# Nanobody design against a Toprim domain-containing protein from Aneurinibacillus

Target sequence: MIVNKVIIVEGKTDKKRLEKIIAEPVEIICTHGTLSSKKLEDIYHQAGDADIYIFVDEDSSGRKLRSQLRNEFPNAYHLYTRRSYTEIARTPYEYLAKILWDAHIEINKTVIL

Starting nanobody, numbered sequentially along the chain: QVQLQESGGGLVQAGGSLRLSCAASGRFSSNYIVAWFRQTPGKEREFVAAIIFRDGGTLYADSVKGRLTISRGNAKNTVSLQMNVLKPDDTAVYYCAASEISYELTPGYWGQGTQVTVSS

Folding the sequences together gives this model.
Amino acid sequence: MIVNKVIIVEGKTDKKRLEKIIAEPVEIICTHGTLSSKKLEDIYHQAGDADIYIFVDEDSSGRKLRSQLRNEFPNAYHLYTRRSYTEIARTPYEYLAKILWDAHIEINKTVIL
Amino acid sequence: QVQLQESGGGLVQAGGSLRLSCAASGRFSSNYIVAWFRQTPGKEREFVAAIIFRDGGTLYADSVKGRLTISRGNAKNTVSLQMNVLKPDDTAVYYCAASEISYELTPGYWGQGTQVTVSS
């Protein structure tokens, strides 16, 4: 499968929720904690020339991770949960779908029904 | 638990305008997303537009962007679809649908539909 988009998330729950919404080829990479040099190298290799989207939670650990990823991928796009939900895991599917749609990522319309 | 009723359909000449309305009743609240779908005989239902009722955030199918506008209606618990520069290809039954915004996938509610016919 050829992908032009990569989304970086924190964990497998985040990945699974986004996979239910996305309707185009996207590689979703989980960081699972601290960004080591090996993890960053793996992300570079997996992403290639794809557009990179950083989509992490809006809590203190997520903001720290986003700052690190911004330094490593300065041209990446940034996706944010709504303030009232904070975490991807606690964001309703319809709001996740709108966030992805607004970022020009194709979504499964059955999620909004 | 939620009932939806469409109105505003009818016959219109190409290039004309119509405004469809969807009235929600029952256990409807601002925590719903409301969408319009349309269907021509022999084809699958096609997504047209959706609005998140609480904050007015919208989604549009590419085929209708710029011509059709979804908005919250003036009356309580209503949604409007303003349809401009209508084409014969817009002829379809238009359905209002709604589902509760949730972190789980939930089934939606559907209206009975309203016919829009665009003559050349």
């Amino acid at each position: 499968m050829i992908v032009n988009k990569v989304i970086i998330v924190e964990g497998k729950t985040d990945k699974k929720r986004l996979e239910k919404i996305i309707a185009e080829p996207v590689e979703i990479i989980c960081t699972h904690g601290t960004l080591s040099s090996k993890k960053l190298e793996d992300i570079y290799h997996q992403a290639g020339d794809a557009d990179i989207y950083i989509f992490v939670d809006e809590d203190s650990s997520g903001r720290k991770l986003r700052s690190q990823l911004r330094n490593e991928f300065p041209n990446a796009y940034h996706l944010y949960t709504r303030r009232s939900y904070t975490e991807i895991a606690r964001t309703p599917y319809e709001y996740l779908a709108k966030i992805l749609w607004d970022a020009h990522i194709e979504i499964n319309k059955t999620v909004i029904l | 638990q939620v009932q939806l009723q469409e109105s505003g359909g009818g016959l219109v000449q190409a290039g004309g305008s119509l405004r469809l309305s969807c009235a929600a009743s029952g256990r409807f609240s601002s925590n719903y997303i409301v969408a319009w779908f349309r269907q021509t005989p022999g084809k699958e239902r096609e997504f047209v537009a959706a609005i998140i009722f609480r904050d007015g955030g919208t989604l549009y199918a590419d085929s209708v962007k710029g011509r059709l506008t979804i908005s919250r209606g003036n009356a309580k618990n209503t949604v409007s679809l303003q349809m401009n520069v209508l084409k014969p290809d817009d002829t379809a039954v238009y359905y209002c649908a709604a589902s509760e915004i949730s972190y789980e996938l939930t089934p939606g509610y559907w209206g009975q539909g309203t016919q829009v016919t665009v003559s050349s």

All structures and outcomes described here were computed from models of the binding interface, and none was measured.

## CDR3 near Tyr93 and CDR2 near Lys98

Round 1 mutated the binder's leucine 105 to methionine, and predicted binding was essentially unchanged. Leu105, in CDR3, lay against the target's Tyr93 and Val111. The longer, more flexible methionine kept both contacts and also reached Lys20, but the extra reach brought no clear benefit, so the starting design remained the parent sequence.

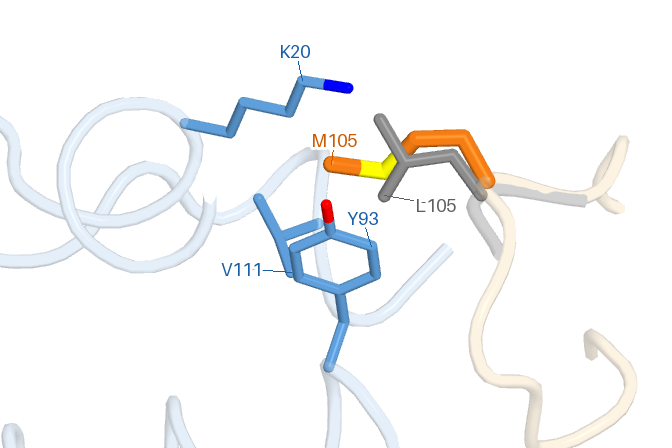
Leucine 105 to methionine, with the old side chain in gray, the new one in orange and the target's Lys20, Tyr93 and Val111 in blue. In every panel, a dashed line is a polar contact in that particular model; some don't hold up in repeat predictions, and the text doesn't count them.

Round 2 combined aspartate 55 to leucine and glycine 57 to threonine in CDR2 with leucine 105 to phenylalanine in CDR3. Computed binding went down, and the mutations were dropped. In the parent sequence, Asp55 formed a salt bridge with the target's Arg82, Gly57 only grazed Lys98, and Leu105 met Tyr93 and Val111. Leucine cannot replace that charge pairing, which is one possible cause. However, the mutant could not be placed reliably on the target, and the loss cannot be assigned to any single mutation.

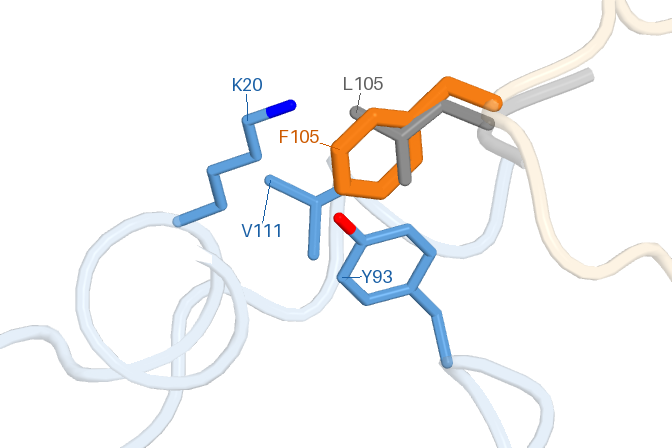
Leucine 105 to phenylalanine, shown with the target's Lys20, Tyr93 and Val111.

In round 3, isoleucine 52 to valine made the nanobody less likely to bind, by the model. Ile52, in CDR2, had rested against the target's Tyr95 and Lys98, whose ring and long aliphatic stem both offer nonpolar surface. Valine is one carbon shorter and may have covered too little of it, although the mutant's position was too uncertain to confirm this. Isoleucine stayed.

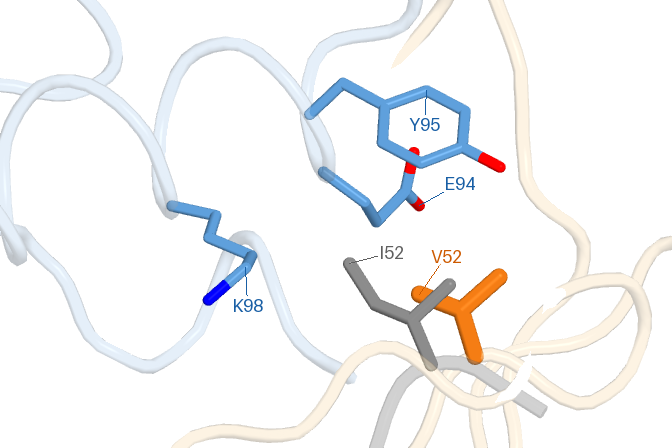
Isoleucine 52 to valine beside the target's Glu94, Tyr95 and Lys98.

## CDR3 along the target's Pro92 to Tyr95

Round 4 changed serine 99 to lysine, for a predicted gain. Ser99, in CDR3, had hydrogen-bonded to the backbone of the target's Ile112 and touched Leu113. Lysine kept the Leu113 contact, hydrogen-bonded to the backbone of Val111 instead, and formed a salt bridge with Glu94. The binder's Tyr103 also settled against the target's Thr91 and Pro92. The gain probably came from a side chain long enough to bring a positive charge to Glu94 while still serving the target's C-terminal stretch. This design became the parent sequence.

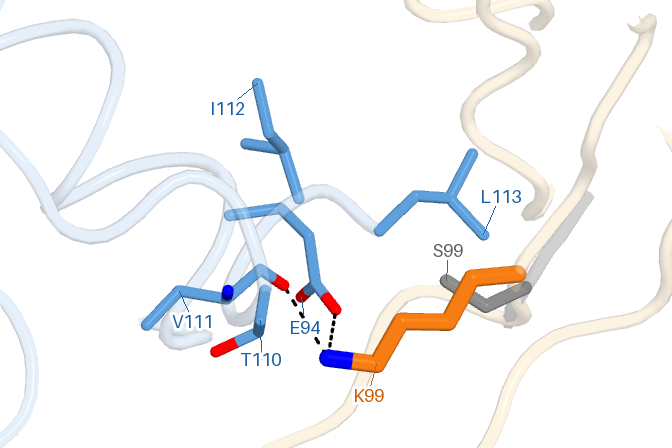
Serine 99 to lysine, with the target's Glu94, Thr110, Val111, Ile112 and Leu113.

Isoleucine 101 to tyrosine, in round 5, produced a large predicted loss and was not kept. The binder's Ile101 had fitted against the target's Pro92, Glu94 and Tyr95. With tyrosine, the model found no dependable arrangement of the complex. A plausible reading is that this spot suits a compact aliphatic group and accommodates a rigid ring poorly.

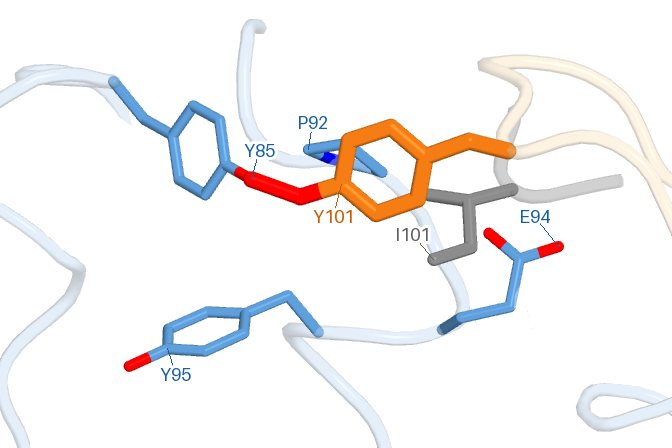
Isoleucine 101 to tyrosine among the target's Tyr85, Pro92, Glu94 and Tyr95.

Round 6 brought together isoleucine 52 to valine, serine 102 to isoleucine and tyrosine 103 to tryptophan. Predicted binding was much weaker, and the parent sequence stood. Ile52 had touched the target's Tyr95, while the backbone of Ser102 hydrogen-bonded to Glu94 and to the backbone of Tyr93. Tyr103 bonded to Arg17 through its own backbone and lay across Arg90, Thr91 and Pro92. Bulkier residues may have disturbed this closely held part of CDR3, but Val52 had already been unfavorable alone. With no trustworthy placement of the mutant, their effects could not be separated.

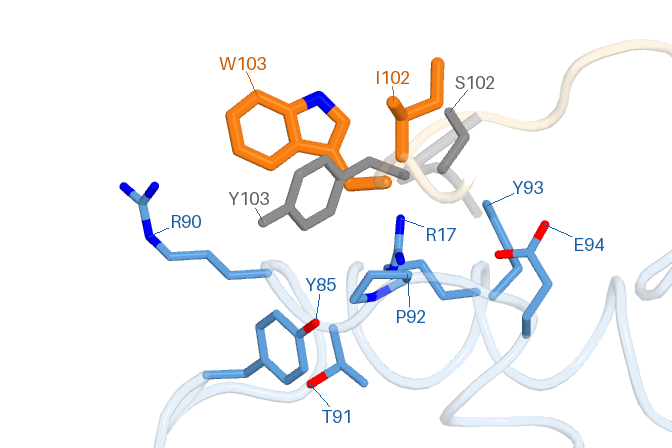
Serine 102 to isoleucine and tyrosine 103 to tryptophan, with the target's Arg17, Tyr85 and Arg90 through Glu94.

## CDR2 at Tyr95 and the base of CDR3

Round 7 mutated isoleucine 52 to glutamine, and computed binding fell. Glutamine still touched the target's Tyr95, and the binder's Ala35 picked up a contact with Leu113, so the contacts alone did not account for the drop. A polar amide may simply be a poorer partner for the tyrosine ring than a hydrocarbon side chain. The mutation was set aside.

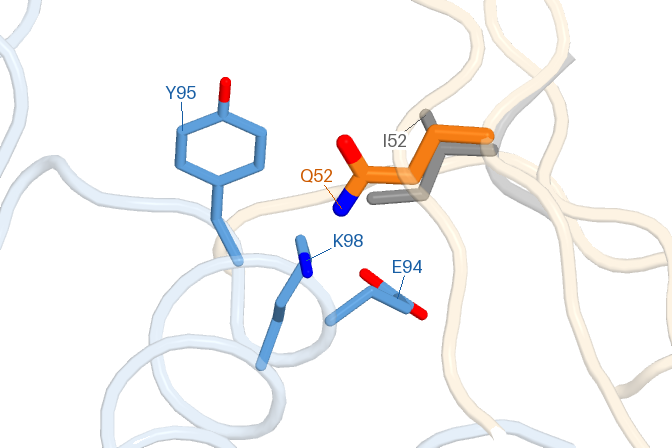
Isoleucine 52 to glutamine, shown with the target's Glu94, Tyr95 and Lys98.

Alanine 98 to serine, in round 8, left the nanobody about as likely to bind, by the model. Both residues, at the base of CDR3, only brushed the target's Leu113, so the added hydroxyl appeared to have little to act on. The neighboring Lys99 gained a contact with the target's Ile112 to no evident effect, and alanine was retained.

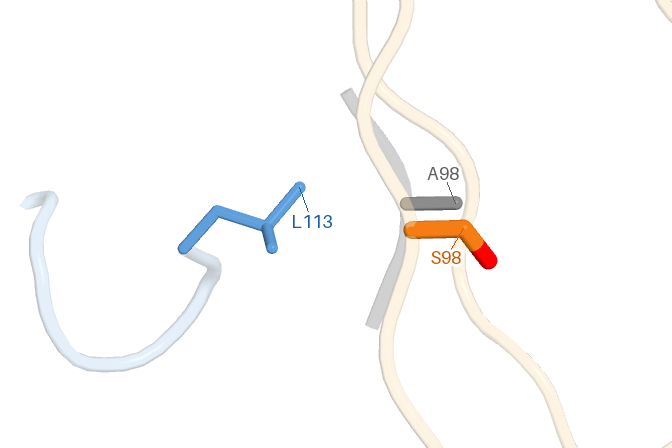
Alanine 98 to serine near the target's Leu113.

Round 9 changed isoleucine 52 to phenylalanine, and predicted binding was stronger. Where isoleucine in the parent sequence met only the target's Tyr95, the phenyl ring spanned Glu94, Tyr95 and Lys98. Taken with the losses for the smaller valine and the polar glutamine, this suggested that the position rewards a broad nonpolar surface, able to cover both the tyrosine and the aliphatic parts of its charged neighbors. Phe52 joined Lys99 in the parent sequence.

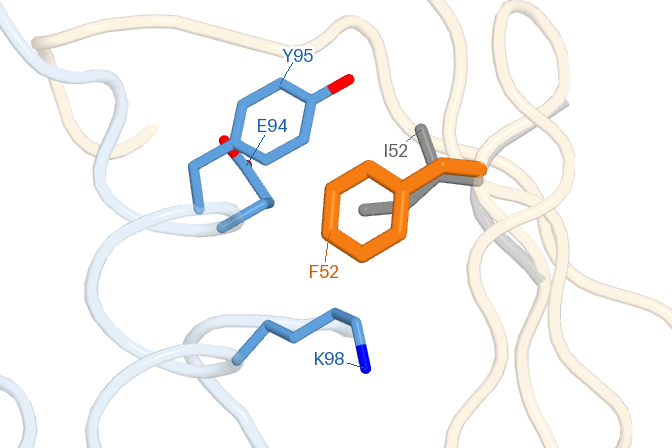
Isoleucine 52 to phenylalanine, with the target's Glu94, Tyr95 and Lys98.

## The surfaces around Pro92 and Ile112

In round 10, isoleucine 101 to histidine sent computed binding sharply down. Histidine touched the same target residues as isoleucine, namely Pro92, Glu94 and Tyr95, while the binder's Ile33 lost contact with Ile112. Those changes hardly explained so large a drop. Since tyrosine had also fared badly here, a flat ring with polar atoms seemed a poor match for the spot, even when it reached the same neighbors. The parent sequence kept Ile101.

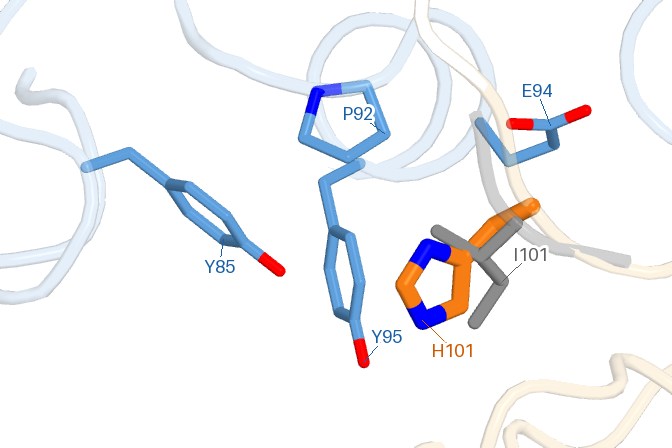
Isoleucine 101 to histidine beside the target's Tyr85, Pro92, Glu94 and Tyr95.

Round 11, alanine 50 to isoleucine, gave a predicted loss and was discarded. This CDR2 position made only glancing contact with the target's Ile112, before and after. Elsewhere, the backbone of the binder's Thr58 lost its hydrogen bond to Lys98, and Ala97 came away from Leu113. The added bulk may have shifted the surrounding interface without making a useful contact of its own.

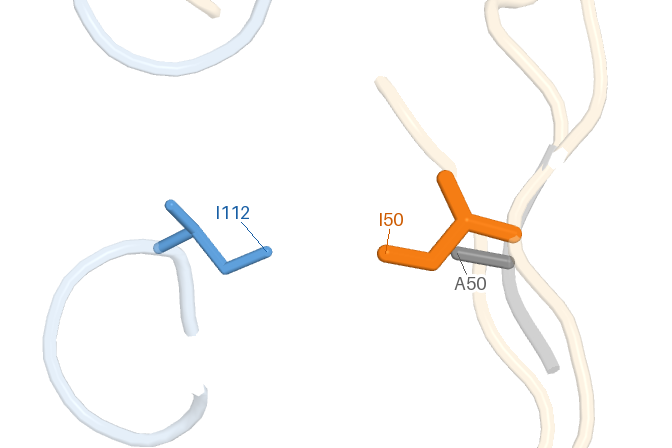
Alanine 50 to isoleucine near the target's Ile112.

Round 12 combined glycine 57 to proline, isoleucine 101 to valine and glutamate 104 to isoleucine. The result was more likely to bind, by the model, and all three mutations entered the parent sequence. Pro57 lightly touched the target's Arg82 as well as Lys98, which glycine had already grazed. Val101 kept Pro92 and Tyr95 but gave up Glu94. Ile104 skimmed Arg17 in addition to Tyr93, and the binder's Leu105 lost contact with Val111.

These contacts offered no clear explanation for the gain. Proline may have stiffened CDR2, valine may have fitted its spot more comfortably, or removing the glutamate's charge may have helped. None was tested alone, so the credit belongs to the combination.

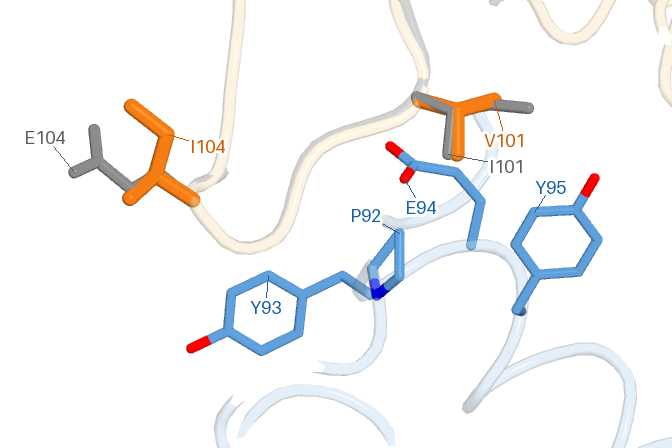
Isoleucine 101 to valine and glutamate 104 to isoleucine, with the target's Pro92, Tyr93, Glu94 and Tyr95.

## CDR3 near Arg17 and Lys20, and CDR1

Round 13 tested leucine 105 to methionine in the new parent sequence, with no appreciable predicted change. Leucine now touched only the target's Tyr93, and methionine added Lys20 and Val111. As in round 1, the wider reach brought no advantage, and leucine stayed.

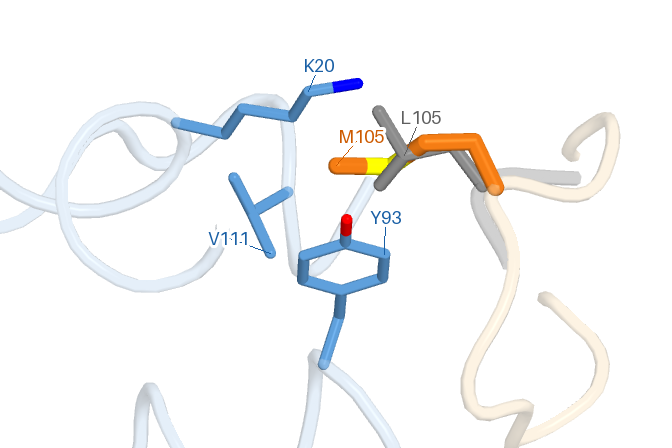
Leucine 105 to methionine, shown with the target's Lys20, Tyr93 and Val111.

With tyrosine 103 to methionine in round 14, computed binding held level. The hydrogen bond to the target's Arg17 survived, as it came from the binder's backbone. Methionine also lay along Arg90, Thr91 and Pro92, and Leu105 gained contacts with Lys20 and Val111. The aromatic ring therefore seemed dispensable, but the mutation was not carried forward.

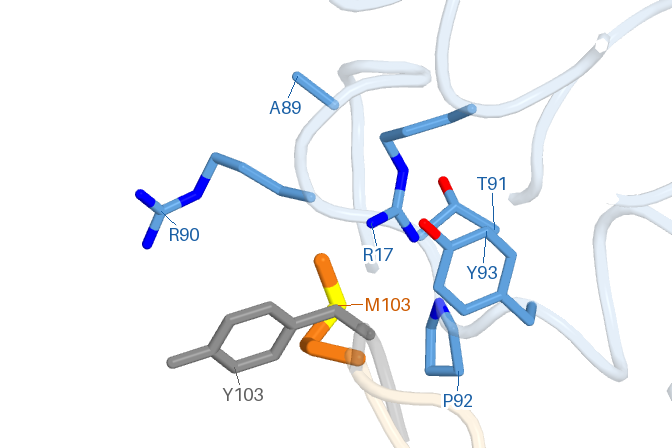
Tyrosine 103 to methionine, with the target's Arg17 and Ala89 through Tyr93.

Round 15 changed isoleucine 33 to leucine in CDR1, and predicted binding was about the same. Both isomers touched the target's Glu94 and Ile112, suggesting that either branching pattern fits. The binder's Tyr103 gained a hydrogen bond to the backbone of Arg90 and contacts with Arg90 and Thr91, without a matching benefit. Ile33 was kept.

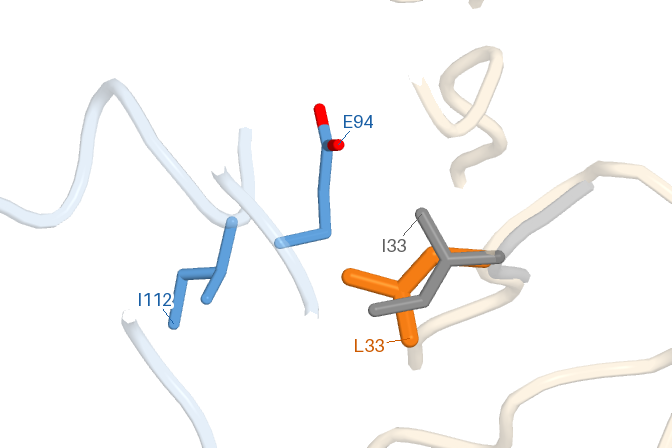
Isoleucine 33 to leucine beside the target's Glu94 and Ile112.

Round 16 combined serine 29 to phenylalanine, tyrosine 103 to leucine and leucine 105 to methionine, for neither a predicted gain nor a loss. Position 29, in CDR1, had no lasting contact with the target in either form. Leu103 preserved the backbone hydrogen bond to Arg17 and rested on Arg90, Thr91 and Pro92, while Met105 added Lys20 to its Tyr93 contact. This agreed with the tolerance already seen at 103 and 105, and the parent sequence was unchanged.

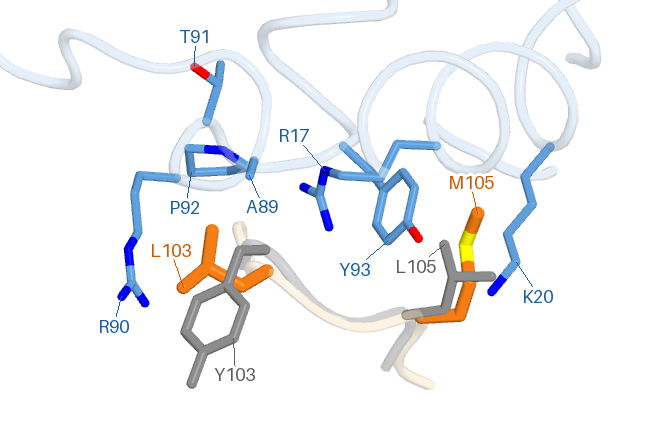
Tyrosine 103 to leucine and leucine 105 to methionine, with the target's Arg17, Lys20 and Ala89 through Tyr93.

## The assembled interface

The best design overall came from round 12 and carried Phe52, Pro57, Lys99, Val101 and Ile104. Its predicted binding was much stronger than that of the starting nanobody, and its interface was modelled with confidence.

Final sequence: QVQLQESGGGLVQAGGSLRLSCAASGRFSSNYIVAWFRQTPGKEREFVAAIFFRDGPTLYADSVKGRLTISRGNAKNTVSLQMNVLKPDDTAVYYCAAKEVSYILTPGYWGQGTQVTVSS

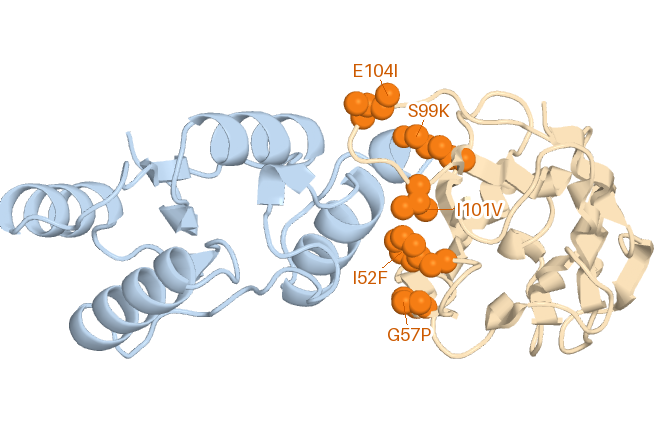
The whole final complex, with the target in pale blue, the binder in pale orange and the side chains that differ from the start as orange spheres.

## What the predictions favor

On the target's helix from Tyr93 to Trp101, the predictions favored a broad nonpolar ring at binder position 52, covering Glu94, Tyr95 and Lys98. They also favored lysine at 99, pairing with Glu94 and bonding to the Val111 backbone. Position 101 suited a compact aliphatic residue against Pro92 and Tyr95.

Several other contacts looked worth preserving, though they were not isolated by mutation. The binder's Asp55 paired with Arg82 and hydrogen-bonded to Tyr95, and Leu59 lay against Lys98 and Trp101. The backbones of Thr58, Ser102 and Tyr103 supplied hydrogen bonds. The target's hydrophobic end, Ile112 and Leu113, was covered by nonpolar residues including Ile33, Ala97 and the framework's Phe37 and Phe47. Pro57 and Ile104 were supported only as a set with Val101.

The predictions argued against tyrosine or histidine at binder position 101, valine or glutamine at 52, and the bulk of isoleucine at 50. Positions 33, 98, 103 and 105 tolerated modest substitutions, but the extra contacts that came with them did not improve predicted binding.